The target is human mitochondrial genome maintenance exonuclease 1 (MGME1, UniProt Q9BQP7).

Target sequence: VPQNWFPIFNPERSDKPNASDPSVPLKIPLQRNVIPSVTRVLQQTMTKQQVFLLERWKQRMILELGEDGFKEYTSNVFLQGKRFHEALESILSPQETLKERDENLLKSGYIESVQHILKDVSGVRALESAVQHETLNYIGLLDCVAEYQGKLCVIDWKTSEKPKPFIQSTFDNPLQVVAYMGAMNHDTNYSFQVQCGLIVVAYKDGSPAHPHFMDAELCSQYWTKWLLRLEEYTEKKKNQ

Starting minibinder sequence: SPELAEELVQSIEWLAKEVEELLRMGDLWYAAWMARMAVDFAEDLGDPELVRRAAELIVRLARIAGRPELVEEAIRVFEELARRNPDPEIREIAEEAIRRLREL

Backbone model:
């Protein structure tokens, strides 16, 4: 139980949509500052077991591929993820046309994988947008805020080369989502709030993506775990 | 090496505890993902007792979830394990897990 619990929901913020919607999704730029990012907090508070499992996976990959092969593999995974997020931002942006996009971005197995999910996504409110929790003092960059099957969600897009997802990012992905959610709900750049999360795992071979919906109750439970990680991070920095 | 084996045991036990917590929270998807990791790492170690413990996590998860597609996926996991693993004790553990899953 965190020592300094703080609510994920902002009771001072209206739960009703504002009638004056902007014509484009919000894209708040990241600010240079000294407060930690969500991903840094999570990376710096990994358990001993999480660190060991990641290192074990890396060593097995290096044994299989060689050091140069592993470097090429990780570089390619990073590039594919970047292209996937760029394609999704382009697809979900109402201001862009297909002619303004690199057509090769649309010919990805990952994009094929998410097509059935995208049919259920509407009302895009934010894309690749910075969030800051002004009270708890952390920042993040969320992928998307939109309605999924009628529920407003913070949506996080992940790629996976079946059957072994990239281990580093999957242990804590629900914490990342709820941390962004809490930050957005308490960020003055946003006039609305969100209680649900969605993690979408897309597959390289185009197999149907898995949507992992997190309702408000589940998000609240993950929020408590996020607060513990943030508290642990803060204690580490005091002792440095 | 003995140090590597002990770290794997501790990590698999940690995964088992995380699976129980995720089940308590009702997050069946992440529970299944971590349970699969526990099996994968237990097989890497080659320790039949740890494989049995990881298999029990998957069977318990499938029972609680009550989802036919999760049962079918769990069966495929253990069919692969039984087919490829040279240790007859591990193959028997996989086959017993399959029998229990088919009763669901």
């Amino acid at each position: 139980v965190p020592q300094n619990w703080f609510p994920i929901f902002n009771p001072e913020r209206s739960d009703k949509p504002n009638a004056s919607d902007p014509s484009v999704p919000l894209k708040i730029p990241l600010q240079r500052n000294v407060i930690p990012s969500v991903t840094r907090v999570l990376q710096q508070t990994m358990t001993k077991q999480q660190v060991f499992l990641l290192e074990r996976w890396k060593q097995r990959m290096i044994l299989e591929l060689g050091e140069d092969g592993f470097k090429e593999y990780t570089s390619n995974v990073f590039l594919q993820g970047k292209r996937f997020h760029e394609a999704l931002e382009s697809i979900l942006s109402p201001q862009e046309t297909l002619k303004e996009r690199d057509e090769n971005l649309l010919k990805s197995g990952y994009i094929e994988s998410v097509q059935h999910i995208l049919k259920d996504v509407s009302g895009v409110r934010a894309l690749e947008s910075a969030v800051q929790h002004e009270t708890l003092n952390y920042i993040g960059l969320l992928d998307c805020v939109a309605e999924y099957q009628g529920k407003l969600c913070v949506i996080d897009w992940k790629t996976s080369e079946k059957p072994k997802p990239f281990i580093q990012s999957t242990f804590d992905n629900p914490l990342q989502v709820v941390a962004y959610m809490g930050a957005m709900n308490h960020d003055t750049n946003y006039s609305f709030q969100v209680q649900c999360g969605l993690i979408v795992v897309a597959y390289k071979d185009g197999s149907p993506a898995h949507p992992h919906f997190m309702d408000a109750e589940l998000c609240s439970q993950y929020w408590t775990k996020w607060l513990l990680r943030l508290e642990e991070y803060t204690e580490k920095k005091k002792n440095q | 090496s003995p140090e590597l084996a002990e770290e794997l045991v501790q990590s698999i036990e940690w995964l088992a505890k995380e699976v129980e917590e995720l089940l308590r929270m009702g997050d069946l998807w992440y529970a299944a993902w971590m349970a699969r990791m526990a099996v994968d790492f237990a097989e890497d170690l080659g320790d039949p007792e740890l494989v049995r413990r990881a298999a029990e996590l998957i069977v318990r998860l499938a029972r609680i979830a009550g989802r036919p597609e999760l049962v079918e996926e769990a069966i495929r996991v253990f069919e692969e394990l039984a087919r490829r693993n040279p240790d007859p004790e591990i193959r028997e553990i996989a086959e017993e897990a399959i029998r229990r899953l088919r009763e669901l």

All structures and effects described here are computed predictions rather than measurements.

Step 1 is D27L+F41A. The binder's D27, in a loop, hydrogen-bonds to target H212 and Y222 and rests against L218, while F41, in helix 2, lies against target L53, R56 and I167. Predicted binding is probably weaker, so the starting sequence remains the working design. Leucine still touches H212 and Y222 but cannot hydrogen-bond to them, and alanine only grazes L53. The salt bridge from binder E21 to target K225 also disappears. Losing either the polar bonds or the aromatic bulk could account for the result.

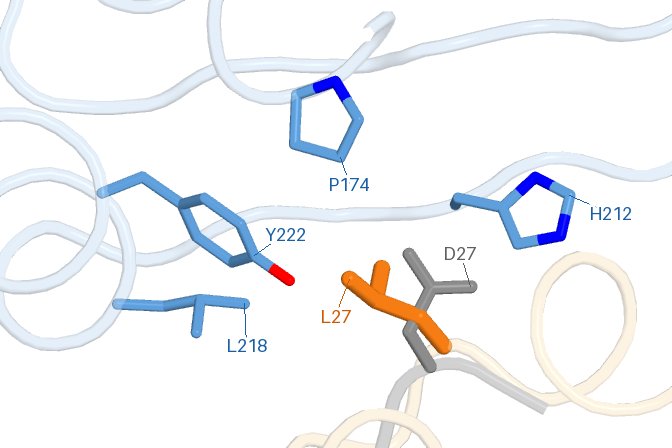
D27L is shown with the old binder overlaid on the new pose, the old side chain in gray, the new one in orange and target P174, H212, L218 and Y222 in blue. In every panel, a dashed line is a polar contact in that particular model; the description keeps to bonds found in a majority of the models.

Step 2, A32V+L61V+A74V, changes residues in helices 2, 3 and 4 that have no stable contact with the target. Predicted affinity is essentially unchanged, and the mutations are dropped. None of the valines engages the target, and the binder seems to tolerate this redistribution of hydrophobic bulk.

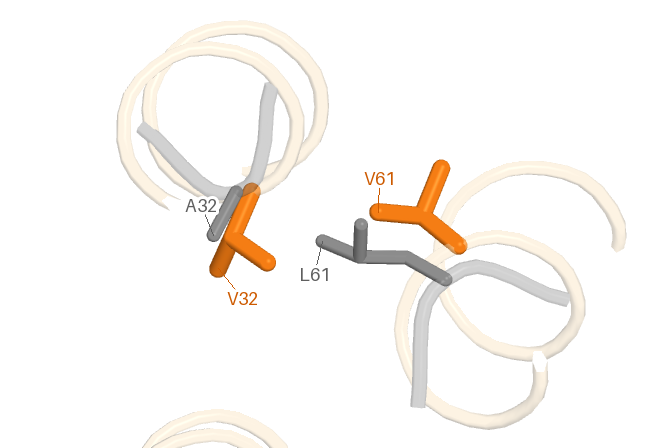
A32V and L61V are shown, with no target residue near enough to draw.

Step 3 is I58L+L61V, at two helix 3 positions away from the interface. The pair is computed to be favorable and enters the working design. Neither new residue reaches the target, so contacts do not explain the gain. Altered packing within the binder is one possibility.

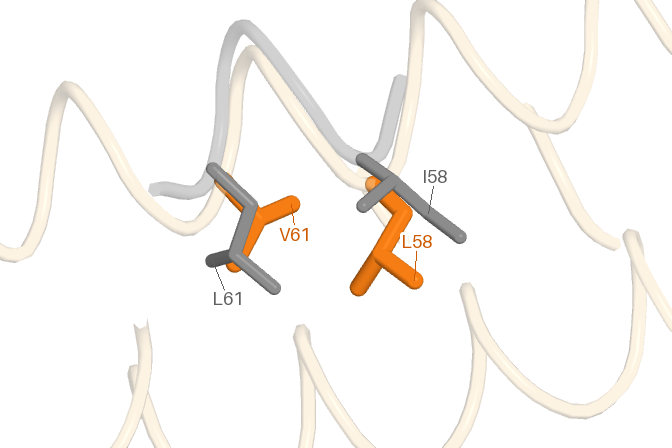
I58L and L61V appear without any nearby target residue.

Step 4, L58I+V59A, restores isoleucine at 58 and shortens its helix 3 neighbor, neither position being in steady contact with the target. The predicted effect is neutral, and the working design stands. Both residues stay off the interface. Hydrogen bonds appear from binder R24 to target Q221 and from binder W33 to the backbone of target P165, without a net benefit.

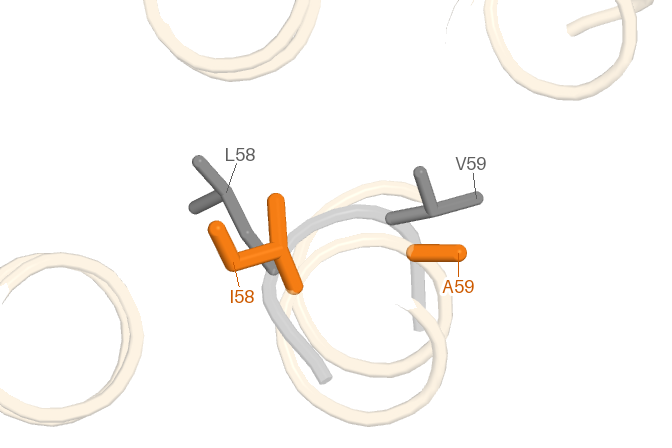
L58I and V59A are shown, with the target too distant to draw.

Step 5 makes W14L+E21W in helix 1. W14 spans target Q49, Q50, L53 and F171, and E21 forms a salt bridge with target K225. Predicted affinity falls sharply, and the pair is discarded. L14 retains only F171, while W21 lies against target Y222 and K225 with no charge to offer the lysine. The binder shifts, gaining hydrogen bonds from its E7 and Q10 to target Q49, but its L15 and M25 lose touch with target L53 and L218, respectively. Leucine is probably too small to replace the broad tryptophan ring, though the lost charge pair or the bulk at 21 may also be responsible.

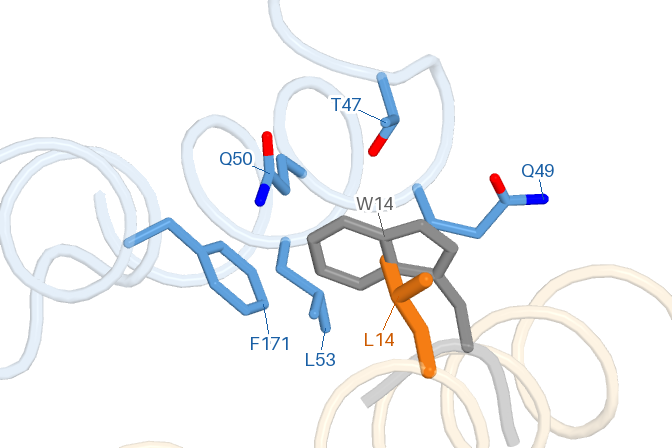
W14L is shown beside target T47, Q49, Q50, L53 and F171.

Step 6 combines A32V+L58I, at positions in helices 2 and 3 that lack target partners. Predicted binding is weaker, so neither is kept. The new side chains also lack partners, but a salt bridge between binder D40 and target R60 is lost. Each mutation has appeared in a neutral step, so the two beta-branched residues may fit poorly together in this background.

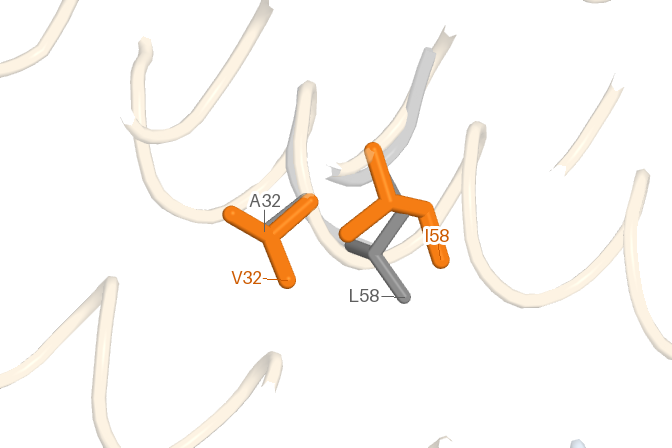
A32V and L58I are shown with no target residue in range.

Step 7 is R36I+L58I, again in helices 2 and 3, where neither old residue holds a target contact. Predicted affinity stays about level, and the working design is retained. Neither isoleucine gains a partner. Binder W29 picks up target V201, binder W33 loses target F166, and binder R76 approaches the like-charged target K162. These small changes may offset one another.

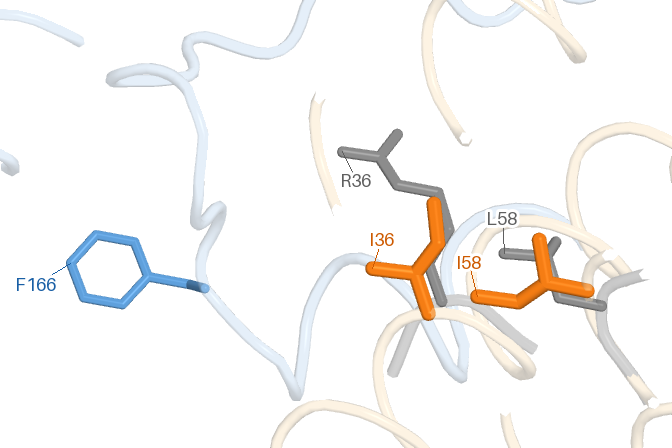
R36I and L58I are shown with target F166.

Step 8, L58I+A74L, alters two noncontacting residues in helices 3 and 4. The predicted effect is slightly positive, and both are carried forward, leaving L61V+A74L as the differences from the start. Neither new residue meets the target, and binder W33 loses target F166. The larger leucine may fill space within the binder, since no added interface contact explains the gain.

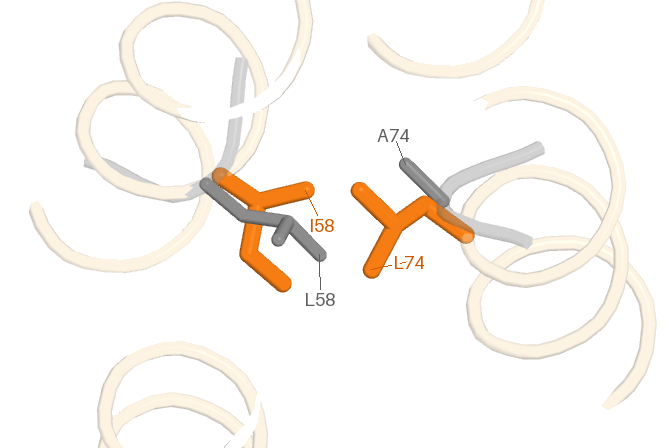
L58I and A74L appear with no target residue close by.

Step 9 tries A32L+L74A, enlarging a helix 2 residue and shrinking one in helix 4, both off the interface. This is computed to be slightly unfavorable and is set aside. The replacements make no stable target contact. Binder L4 gains target R56, while binder F41 loses target R60. Added bulk at 32 apparently does not substitute for bulk at 74.

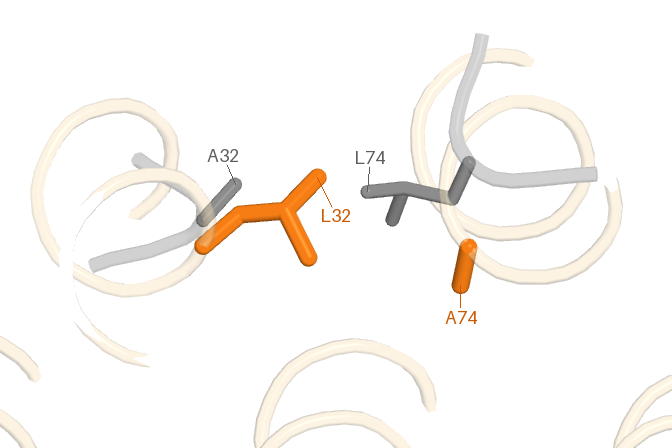
A32L and L74A are shown, with no target residue near enough to include.

Step 10 is the single mutation L70F, at a helix 4 position without a target partner. Predicted binding is about the same, and L70 stays. The phenylalanine does not engage the target either. Elsewhere, binder L4, W33 and M34 gain contacts with target R56, K158 and T170, respectively, while binder W14 loses target L53 and binder D40 and F41 lose target R60. The exchange seems to be roughly even.

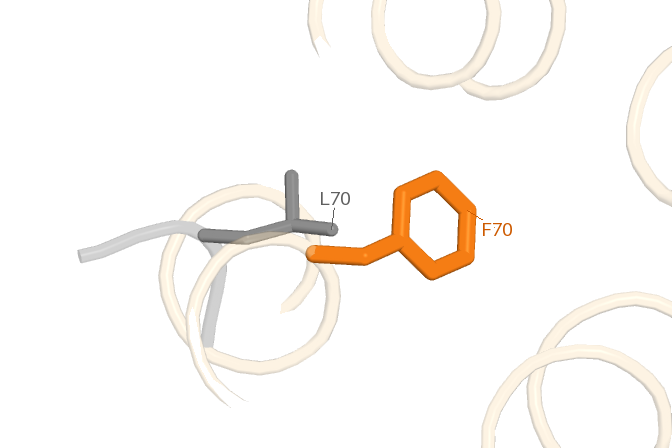
L70F is shown with the old binder overlaid on the new pose and no target residue nearby.

Step 11 is E20I+L74A, in helices 1 and 4, where neither residue steadily touches the target. Predicted affinity falls, and the pair is rejected. The new residues remain out of contact, and binder F41 separates from target I167. Replacing a helix-friendly glutamate with beta-branched isoleucine might unsettle helix 1, but this step alone cannot separate the two mutations.

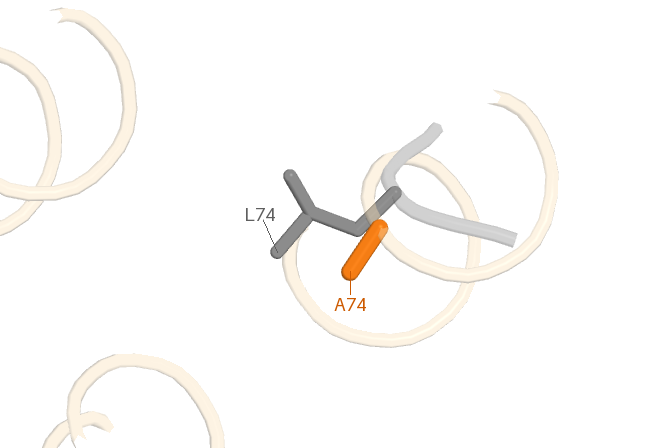
L74A from the E20I+L74A pair is shown without neighboring target residues.

Step 12 applies L74A alone, removing the same noncontacting leucine. The predicted effect is slightly negative, so L74 remains. Alanine makes no target contact, and binder F41 loses target R60, as in step 9. This isolates a small predicted benefit of L74, perhaps through support of the binding helices. By comparison, A32L probably matters little in step 9, whereas E20I probably adds to the loss in step 11.

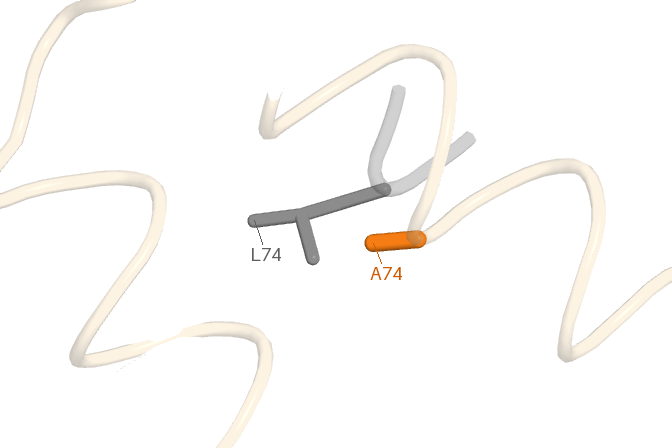
L74A is shown on its own, with no target residue in range.

Step 13 is M37L+I58L+E69D. M37, in helix 2, rests on target I167 and F171, while I58 in helix 3 and E69 in helix 4 have no target partners. Predicted binding is slightly stronger, and all three join the working design. L37 keeps F171 but gives up I167, and L58 and D69 stay off the interface. Leucine may offer the aromatic ring a less flexible hydrophobic partner than methionine, but the gain cannot be assigned to any one mutation.

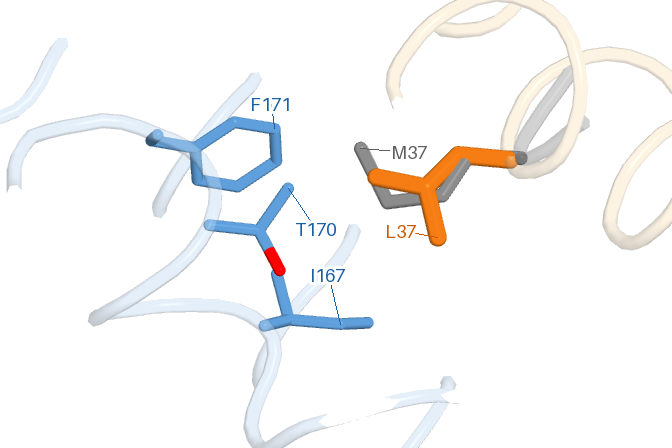
M37L is shown next to target I167, T170 and F171.

Step 14 makes I12V+V51L+R67S. I12 in helix 1 and V51 in helix 3 have no lasting target contact, and the loop residue R67 only brushes target H210. The computed effect is neutral, and none is adopted. No replacement holds a target contact. Binder S11 trades target Q49 for F52, binder Y30 loses its hydrogen bond to the backbone of target T170, and binder W33 gains one to the backbone of target F166. The marginal R67 contact appears dispensable.

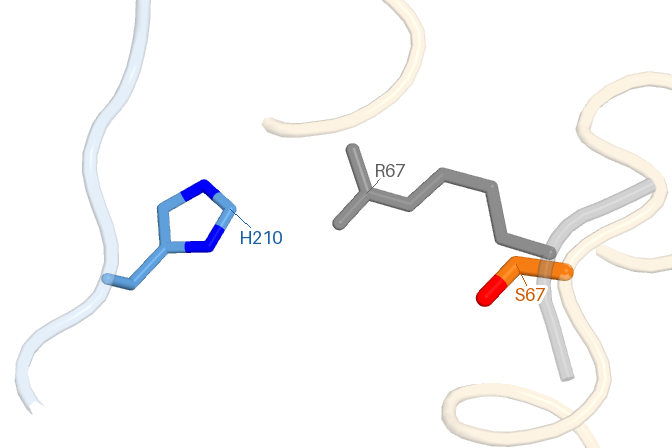
R67S is shown with target H210.

Step 15 takes I12V by itself, trimming that noncontacting helix 1 side chain. Predicted affinity hardly moves, and I12 is retained. Valine makes no stable target contact, and the changes at binder S11 and Y30 recur, suggesting that they follow from I12V. In addition, binder Y30 gains target I199, binder W29 loses target H212, and binder R36 nears the like-charged target K164. The interface seems to absorb these rearrangements.

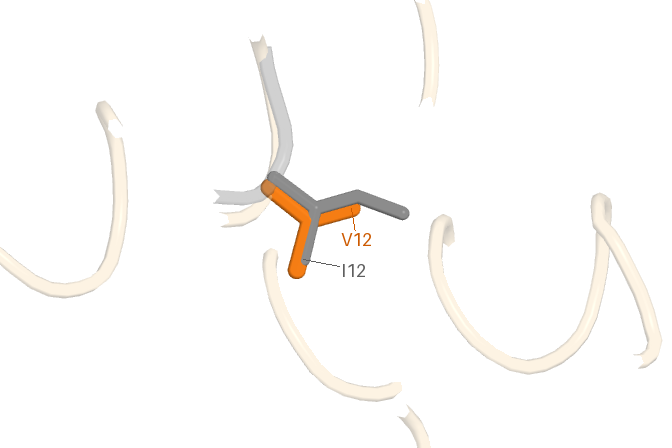
I12V is shown, with no target residue close enough to draw.

The best design is the one from step 13, which differs from the start by M37L+I58L+L61V+E69D+A74L. Its predicted binding is far stronger than that of the starting design, and its interface is modelled with confidence.

Final sequence: SPELAEELVQSIEWLAKEVEELLRMGDLWYAAWMARLAVDFAEDLGDPELVRRAAELLVRVARIAGRPDLVEELIRVFEELARRNPDPEIREIAEEAIRRLREL

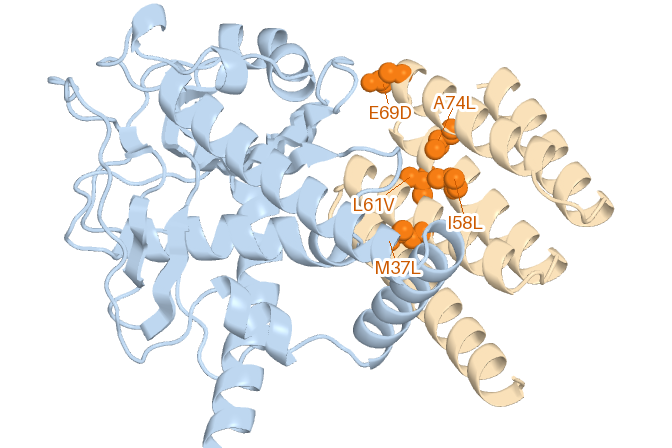
The whole final complex is shown with the target in pale blue, the binder in pale orange and the side chains that differ from the start as orange spheres.

The predictions favor a binder that covers the target's hydrophobic patches with large side chains. Binder W14 bridges target L53 and F171, binder F41 reaches across target L53, R56, R60 and I167, and binder M34 and L37 add nonpolar contact with F171. Along helix 1, binder L8 and L15 meet target F52 and L53, while binder L22 and M25 cover the region around target Y222. The binder's aromatic W29 lies against target H210 and H212, and its Y30 and W33 against target T170.

Around these patches, the favored design has matching polar groups. Binder D27 hydrogen-bonds to target H212 and Y222, and binder Y30 to the backbone of target T170. Acidic residues face the basic ones, with binder E21 at target K225 and binder D40 and D44 at target R60, D44 also pairing with target R56.

The predictions argue against shrinking the binder's W14 while replacing E21, and probably against shrinking F41 while replacing D27, although these were tried only as pairs. A32V+L58I is also disfavored, as E20I appears to be. The computed gains come from conservative mutations, mostly away from the interface and including leucine at binder position 74, that leave the aromatic and acidic contact residues in place.